User: I have a 94-residue minibinder and its target, a bacterial DUF4411 family protein.

Target: MKVATLVAQAQGMKTGAMEEFLKGADPWLIAKALTSGATVVTHEVRNLDAKRKFIIPNLCEQLNVPYMNTFELLHHLNARFVLP

Starting design: SALPADEIVVTRDGVLQFRSLDDLIRAAREHARRNGRLSLEVDPSAVPPTEVADRLEISMDGEIAYVRYRDGRVVYLDDRAAAALRQILDAARN

Computed backbone of the complex, before any changes:
């Protein structure tokens, strides 16, 4: 999986960061988006200096996968909350 | 005003402004608690093909949450975004 290769090649990360990331669903989330041409929805904030853990925005940018947060998703859907 | 998109939600009665996802969820829950419901309407072009709806649904592909647009496009949600959106949708149903 290209996501796992990218994570394994990263330098300067905190010991155990790779193993914690690969245990979860986020590698599969990014991989599905990459292979299908889909966008990832996340509230993690871009931080290229993050060394304690792998974060979705950083990996998405490296893999050229678009991402947005939930407010941006609702905006793209032109969502309306109707108050009775 | 020129607010960032991630702070704005449009309602039938106007524009609600939220500073964070947590504030949006809190407001939706409080509104539902006081009034019994909060409905979500979306652009018909974004509604899944099997649902002519004024609501958004989250589907699962294994353990990965996603939303499908009417035109077939898909977005995948991380766990926090999916949980937050589910909380908003649950408030709208009740």
């Amino acid at each position: 999986m290209k996501v796992a290769t990218l994570v394994a090649q990263a330098q300067g990360m905190k010991t155990g960061a790779m193993e914690e990331f690969l245990k979860g669903a986020d590698p599969w989330l990014i991989a599905k988006a990459l292979t299908s041409g889909a966008t990832v929805v996340t509230h993690e904030v871009r931080n290229l200096d993050a060394k304690r853990k792998f974060i979705i925005p950083n990996l998405c940018e490296q893999l050229n996968v678009p991402y947005m947060n939930t407010f941006e998703l609702l905006h793209h859907l032109n969502a309306r909350f109707v108050l009775p | 005003s020129a607010l960032p998109a991630d702070e704005i939600v449009v309602t039938r009665d106007g524009v609600l402004q939220f500073r964070s996802l947590d504030d949006l969820i809190r407001a939706a829950r409080e509104h539902a608690r006081r009034n019994g419901r909060l409905s979500l309407e979306v652009d018909p072009s974004a509604v899944p093909p099997t649902e002519v709806a004024d609501r958004l649904e989250i589907s699962m592909d294994g353990e990965i949450a996603y939303v499908r647009y009417r035109d077939g496009r898909v977005v995948y949600l991380d766990d926090r975004a999916a949980a937050a959106l589910r909380q908003i949708l649950d408030a709208a149903r009740n």

How does the binder sit?

Expert: It pairs backbones with two target strands: binder V10, S39 and E41 with target R80 to V82, and binder Y76 and D78 with target T39 and V41. Hydrophobic side chains gather around target F71 and F81, while binder D61 forms a salt bridge with target K32. The structures are models, so every effect on binding is predicted rather than measured.

User: Call the best design so far the template. What happens in a candidate with the binder replacements S39V and R80A?

Expert: S39 pairs with the backbone of target V82, and binder R80 grazes target H43. Computed binding is essentially unchanged, so the template stays. V39 keeps the pairing and adds packing on V82, but F18 and L24 leave target F71, so gains and losses may cancel.

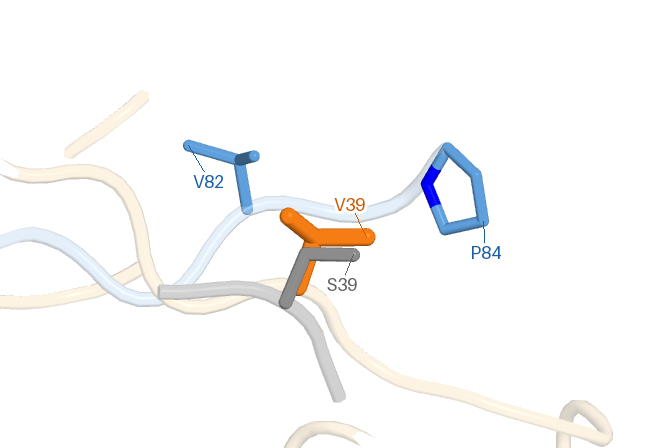
S39V near target V82 and P84, with the old side chain gray, the new one orange and target residues blue. Dashes in these pictures mark polar contacts in a single prediction; the text counts only contacts that most of the models share.

User: What about S39W, L40I, Y76L and L77R?

Expert: Beside S39, L40 touches target A79 and F81. Y76 lies against target L29, K32, A33 and A38, and binder L77 against target V41. This candidate is a far poorer predicted binder, with no reliable pose. Losing the broad aromatic ring or putting charge against V41 could be responsible.

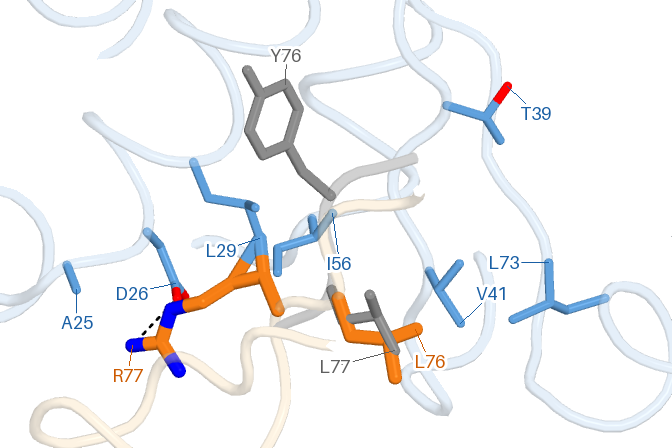
Y76L and L77R near target L29, T39, V41 and L73.

User: And P4A with A28I?

Expert: Neither original residue has a steady target contact. Computed binding goes up, and this becomes the template. A4 makes no lasting contact either, but I28 reaches target F81, as do V10 and A92. Fuller hydrophobic cover of that ring is the likely reason, though A28I is not isolated.

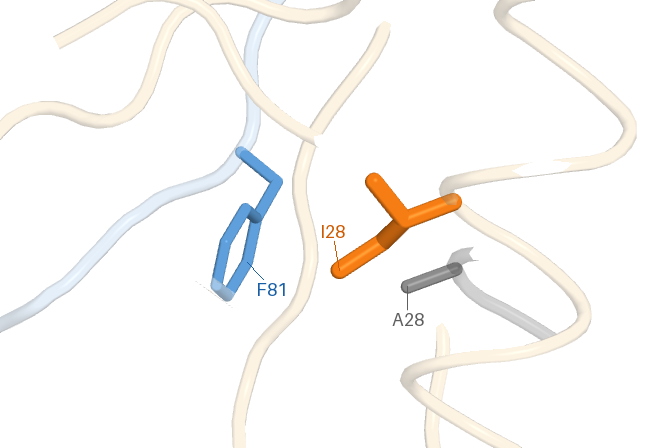
A28I beside target F81.

User: How do S39Q and L85Y fare?

Expert: S39 has its backbone pairing, and L85 only brushes target L73 and L74. The modelled interaction gets weaker. Q39 stays paired and Y85 contacts target T70, L73 and L74, but D43 loses its backbone hydrogen bond to target L77. The bulky ring may push the neighboring interface out of position.

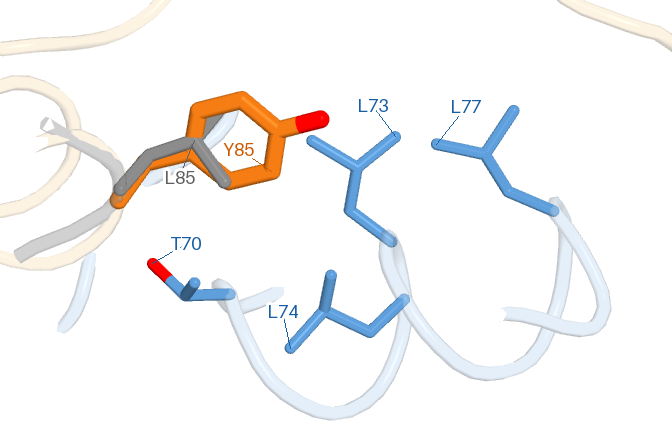
L85Y among target T70, L73, L74 and L77.

User: What does A46I do alone?

Expert: A46 sits in a loop with no steady hold on the target. The replacement is predicted to be helpful and joins the template. I46 rests on target L77, suggesting that the longer side chain covers a hydrophobic surface alanine cannot reach. Computed binding rises even though Y69 loses its hydrogen bond to target H76.

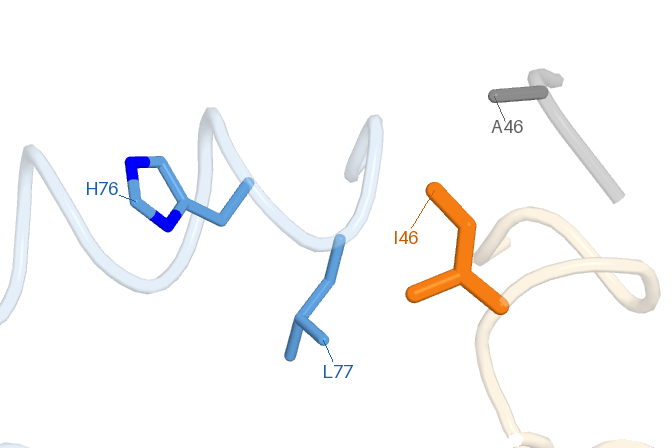
A46I near target H76 and L77, with the old binder laid onto the new pose.

User: And Y69L?

Expert: Y69 leans on target L77. The replacement is predicted to be harmless, without displacing the template. L69 only skims target H76 and L77, while I46 gains contact with H76. The tyrosine ring seems dispensable, perhaps because I46 covers the same area.

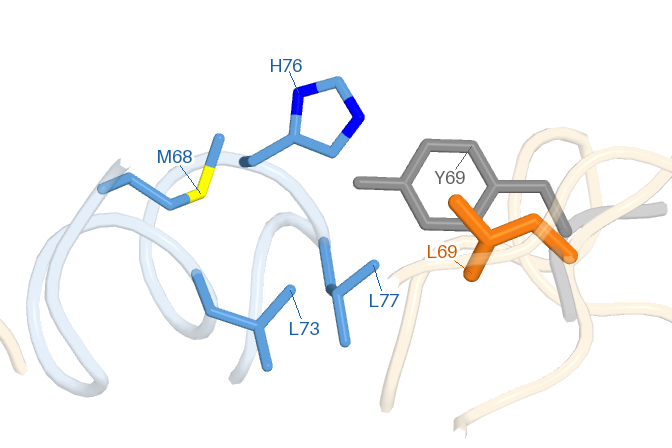
Y69L near target M68, L73, H76 and L77.

User: What comes of L21D, I64K, Y69G and L77I?

Expert: L21 touches target H43, T70 and F71, and I64 touches target L29 and K32. Y69 meets target L77, and binder L77 meets target V41. Computed binding goes down sharply, and no dependable pose emerges. Aspartate beside F71 and lysine beside K32 are both chemically suspect, but neither can be singled out.

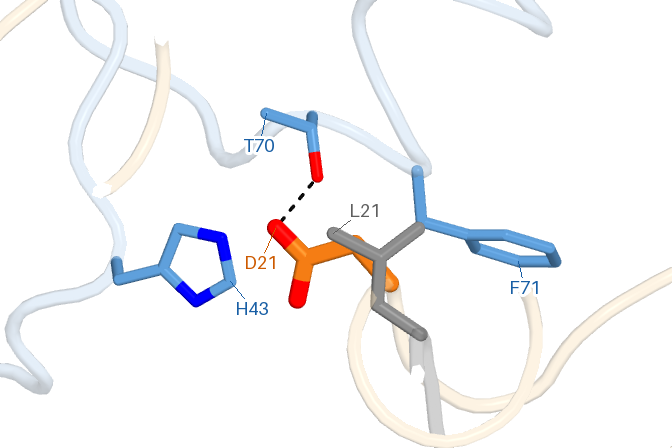
L21D near target H43, T70 and F71.

User: How about D6R, V10L, Y69L and A92L?

Expert: D6 has no steady contact, V10 now just grazes target F81 and V82, Y69 touches target L77, and A92 touches F81. This candidate is a better predicted binder and becomes the template. R6 lies against target F71, while L10 and L92 both press on F81. Since Y69L alone changes little, the gain probably comes from better cover of these two rings.

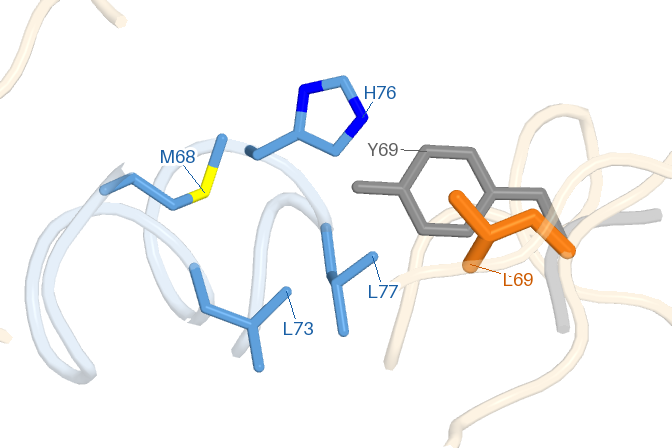
Y69L with the neighboring target residues M68, L73, H76 and L77.

User: What do L56F and R80H do?

Expert: L56 rests on target L77, and binder R80 brushes target H43. Together the replacements are predicted to be harmful. F56 keeps its contact and H80 settles against H43, but V9 loses its backbone bond to target F81 and I8 leaves target F71. The rings may shift the binder enough to loosen its first strand.

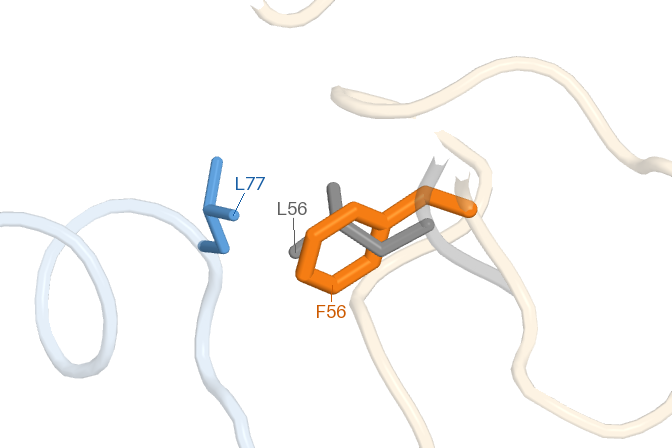
L56F beside target L77.

User: And S1E, A4L, I28T and D78G?

Expert: S1 has no steady contact, A4 skims target H75, and I28 covers target F81. D78 hydrogen-bonds to target V41 and T42 and touches target I56, though it lies near the like-charged target E44. The modelled interaction gets much weaker. T28 hardly reaches F81, and G78 keeps only the backbone bond to V41. These losses probably outweigh any relief of charge repulsion.

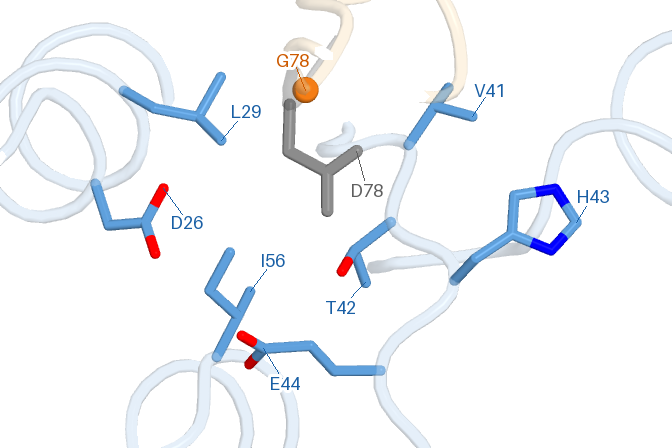
D78G near target V41, T42, E44 and I56.

User: What about S1G, L40V, D61N and I64V?

Expert: S1 is free, L40 spans target A79 and F81, D61 has its salt bridge with target K32, and I64 meets target A25, L29 and K32. Computed binding falls steeply. V40 misses A79, N61 offers K32 only a neutral hydrogen bond, and V64 trades A25 for target W28. Shorter reach and the lost charge pair plausibly both contribute.

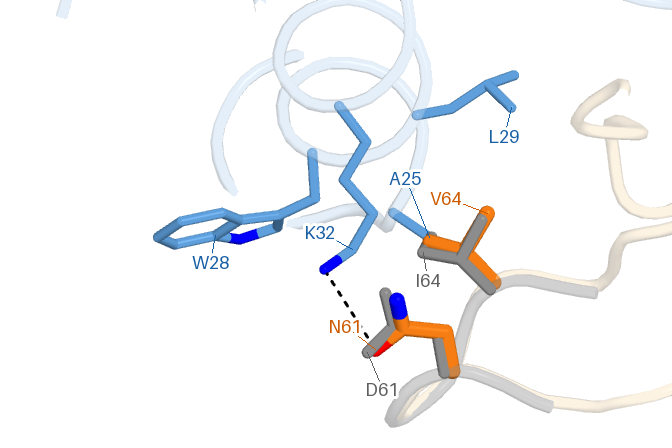
I64V and D61N near target A25, W28, L29 and K32.

User: How does a candidate with L85E and I88V do?

Expert: L85 lightly touches target L73, and I88 sits against target F81. It is a much poorer predicted binder, and the model cannot place it confidently. Glutamate may be costly to bury in these hydrophobic surroundings, and valine may leave a gap beside F81.

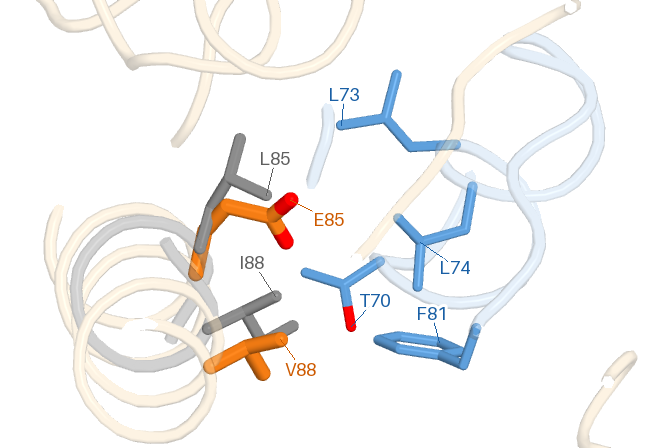
I88V and L85E near target T70, L73, L74 and F81.

User: And R6L, L21I, L40V and I46K?

Expert: R6 touches target F71, L21 target H43, T70 and F71, L40 target A79 and F81, and I46 target H76 and L77. The set is predicted to be very harmful. L6 adds contacts with target L74 and H75, but I21 loses H43, V40 loses A79, and K46 shifts to target N78. T11 also loses its backbone bond to F81. Giving up the hydrophobic contact at 46 is one likely cost.

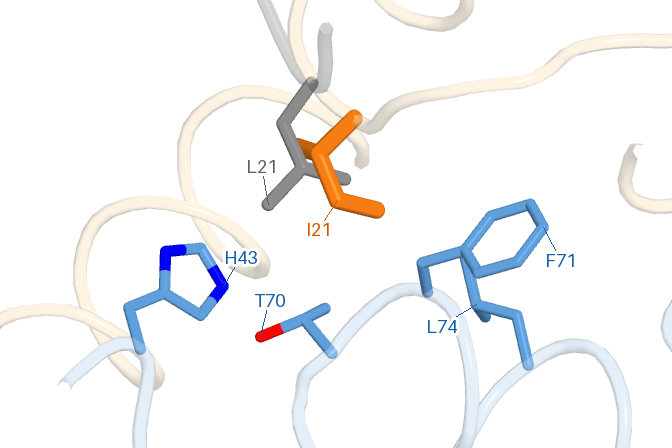
L21I near target H43, T70, F71 and L74.

User: What happens with L77Q, R80Q, I88F and L92Y?

Expert: Binder L77 contacts target V41, binder R80 grazes target H43, and I88 and L92 lie against target F81. The modelled interaction weakens greatly, leaving no trustworthy pose. Glutamine is a poor chemical match for V41, and the new rings may overcrowd F81.

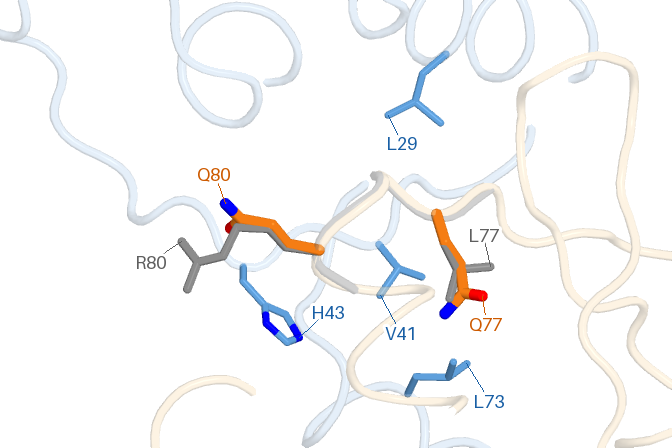
L77Q and R80Q near target L29, V41, H43 and L73.

User: How about T11G, D43Q, L77Y and A84E?

Expert: T11 pairs with the backbone of target F81, and D43 hydrogen-bonds to target L77 and N78. Binder L77 touches target V41, and A84 brushes target H43. Computed binding goes far down. Y77 adds contact with target L73, E84 bonds to H43 and target T70, and Q43 retains bonds to both its partners. However, G11 loses the pairing and L21 leaves H43 and T70. Glycine may loosen the strand while glutamate displaces L21.

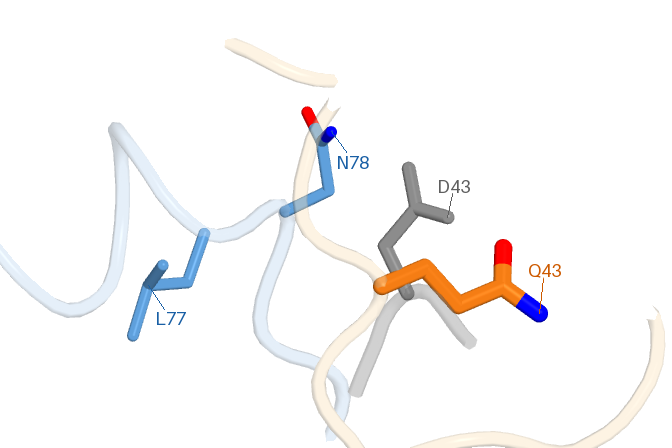
D43Q beside target L77 and N78.

User: And R6L, F18Y, L21D and V42I?

Expert: R6, F18 and L21 all meet target F71, with L21 also on target H43 and T70. V42 touches target L77 and A79. The result is a far poorer predicted binder. Y18 and I42 keep their partners, and D21 hydrogen-bonds to H43 and T70, but L6, D21 and I8 are all off F71. The new polar bonds seem a poor trade for that packing.

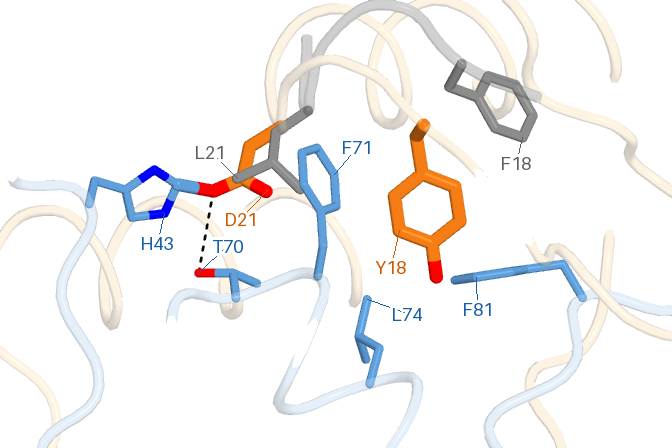
L21D and F18Y near target H43, T70 and F71.

User: What do R6S and L10V do?

Expert: R6 rests on target F71 and L10 on target F81. The modelled interaction gets weaker. S6 still touches F71, whereas V10 scarcely reaches F81. That suggests leucine's length matters, though serine also offers less surface than arginine.

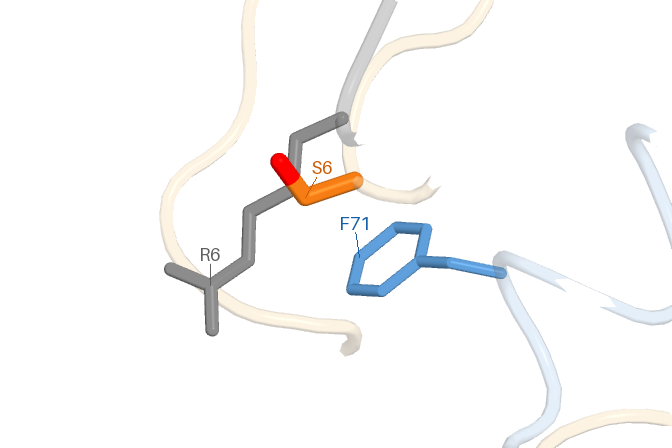
R6S beside target F71.

User: What about R6D, S39V, I46A and I64V?

Expert: R6 contacts target F71, S39 pairs with target V82, I46 covers target H76 and L77, and I64 meets target A25, L29 and K32. Computed binding drops a long way. D6 and A46 have no steady contact, V39 stays paired and touches target P84, and V64 again swaps A25 for target W28. Undoing A46I, a predicted gain by itself, probably explains part of the drop.

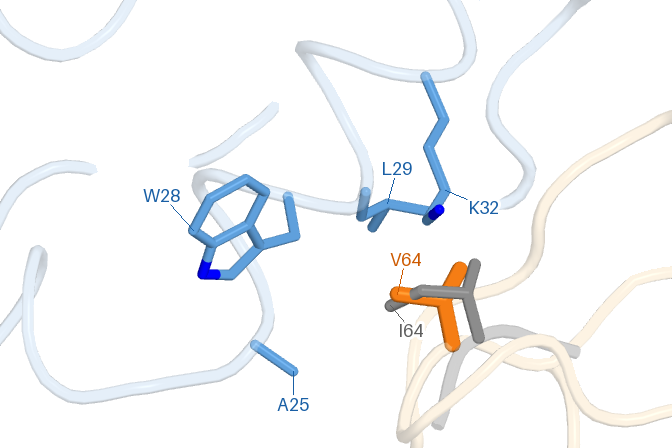
I64V among target A25, W28, L29 and K32.

User: Which design comes out best?

Expert: The template carrying P4A, D6R, V10L, A28I, A46I, Y69L and A92L. It is a far better predicted binder than the start, with a confidently modelled interface.

Final design: SALAAREIVLTRDGVLQFRSLDDLIRAIREHARRNGRLSLEVDPSIVPPTEVADRLEISMDGEIAYVRLRDGRVVYLDDRAAAALRQILDALRN

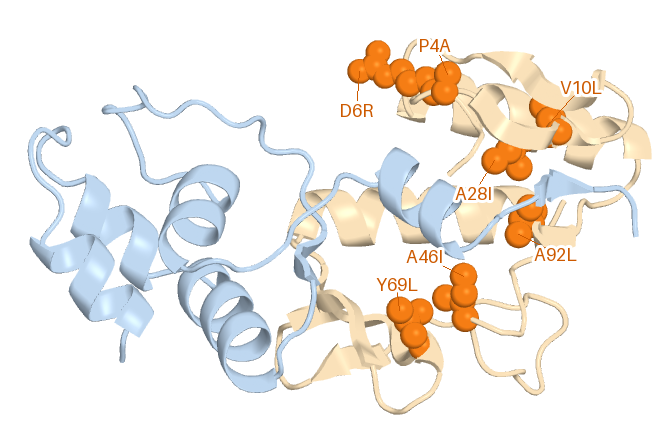
The final complex, with the target pale blue, the binder pale orange and side chains that differ from the start as orange spheres.

User: So what does this target want from a binder?

Expert: The predictions favor hydrophobic side chains with enough reach, built around intact backbone pairing. Binder V9, T11, S39 and E41 pair along target R80 to V82, binder Y76 and D78 with target T39 and V41, and binder D43 with target L77.

Target F81 favors a ring of aliphatic residues, binder I8, L10, I28, L40, I88 and L92. Target F71 takes binder R6, I8, F18 and L21. Target L77 favors a sizable hydrophobe at binder 46, the only gain shown by a single replacement, while binder 69 accepts tyrosine or leucine. Around the other target strand, the favored design keeps aromatic Y76, hydrophobic I64 and L77, D61 against target K32, and D78 against target T42.

The predictions disfavor charged or polar residues at binder 21, 46, 77 and 85, shorter side chains at 10, 28, 40 and 64, glycine at 11 or 78, and new rings at 56, 85 or 88. These warnings come from combined replacements, so each position's share is uncertain. Added contacts often accompany lower computed binding when the pairing or the packing on target F71 suffers.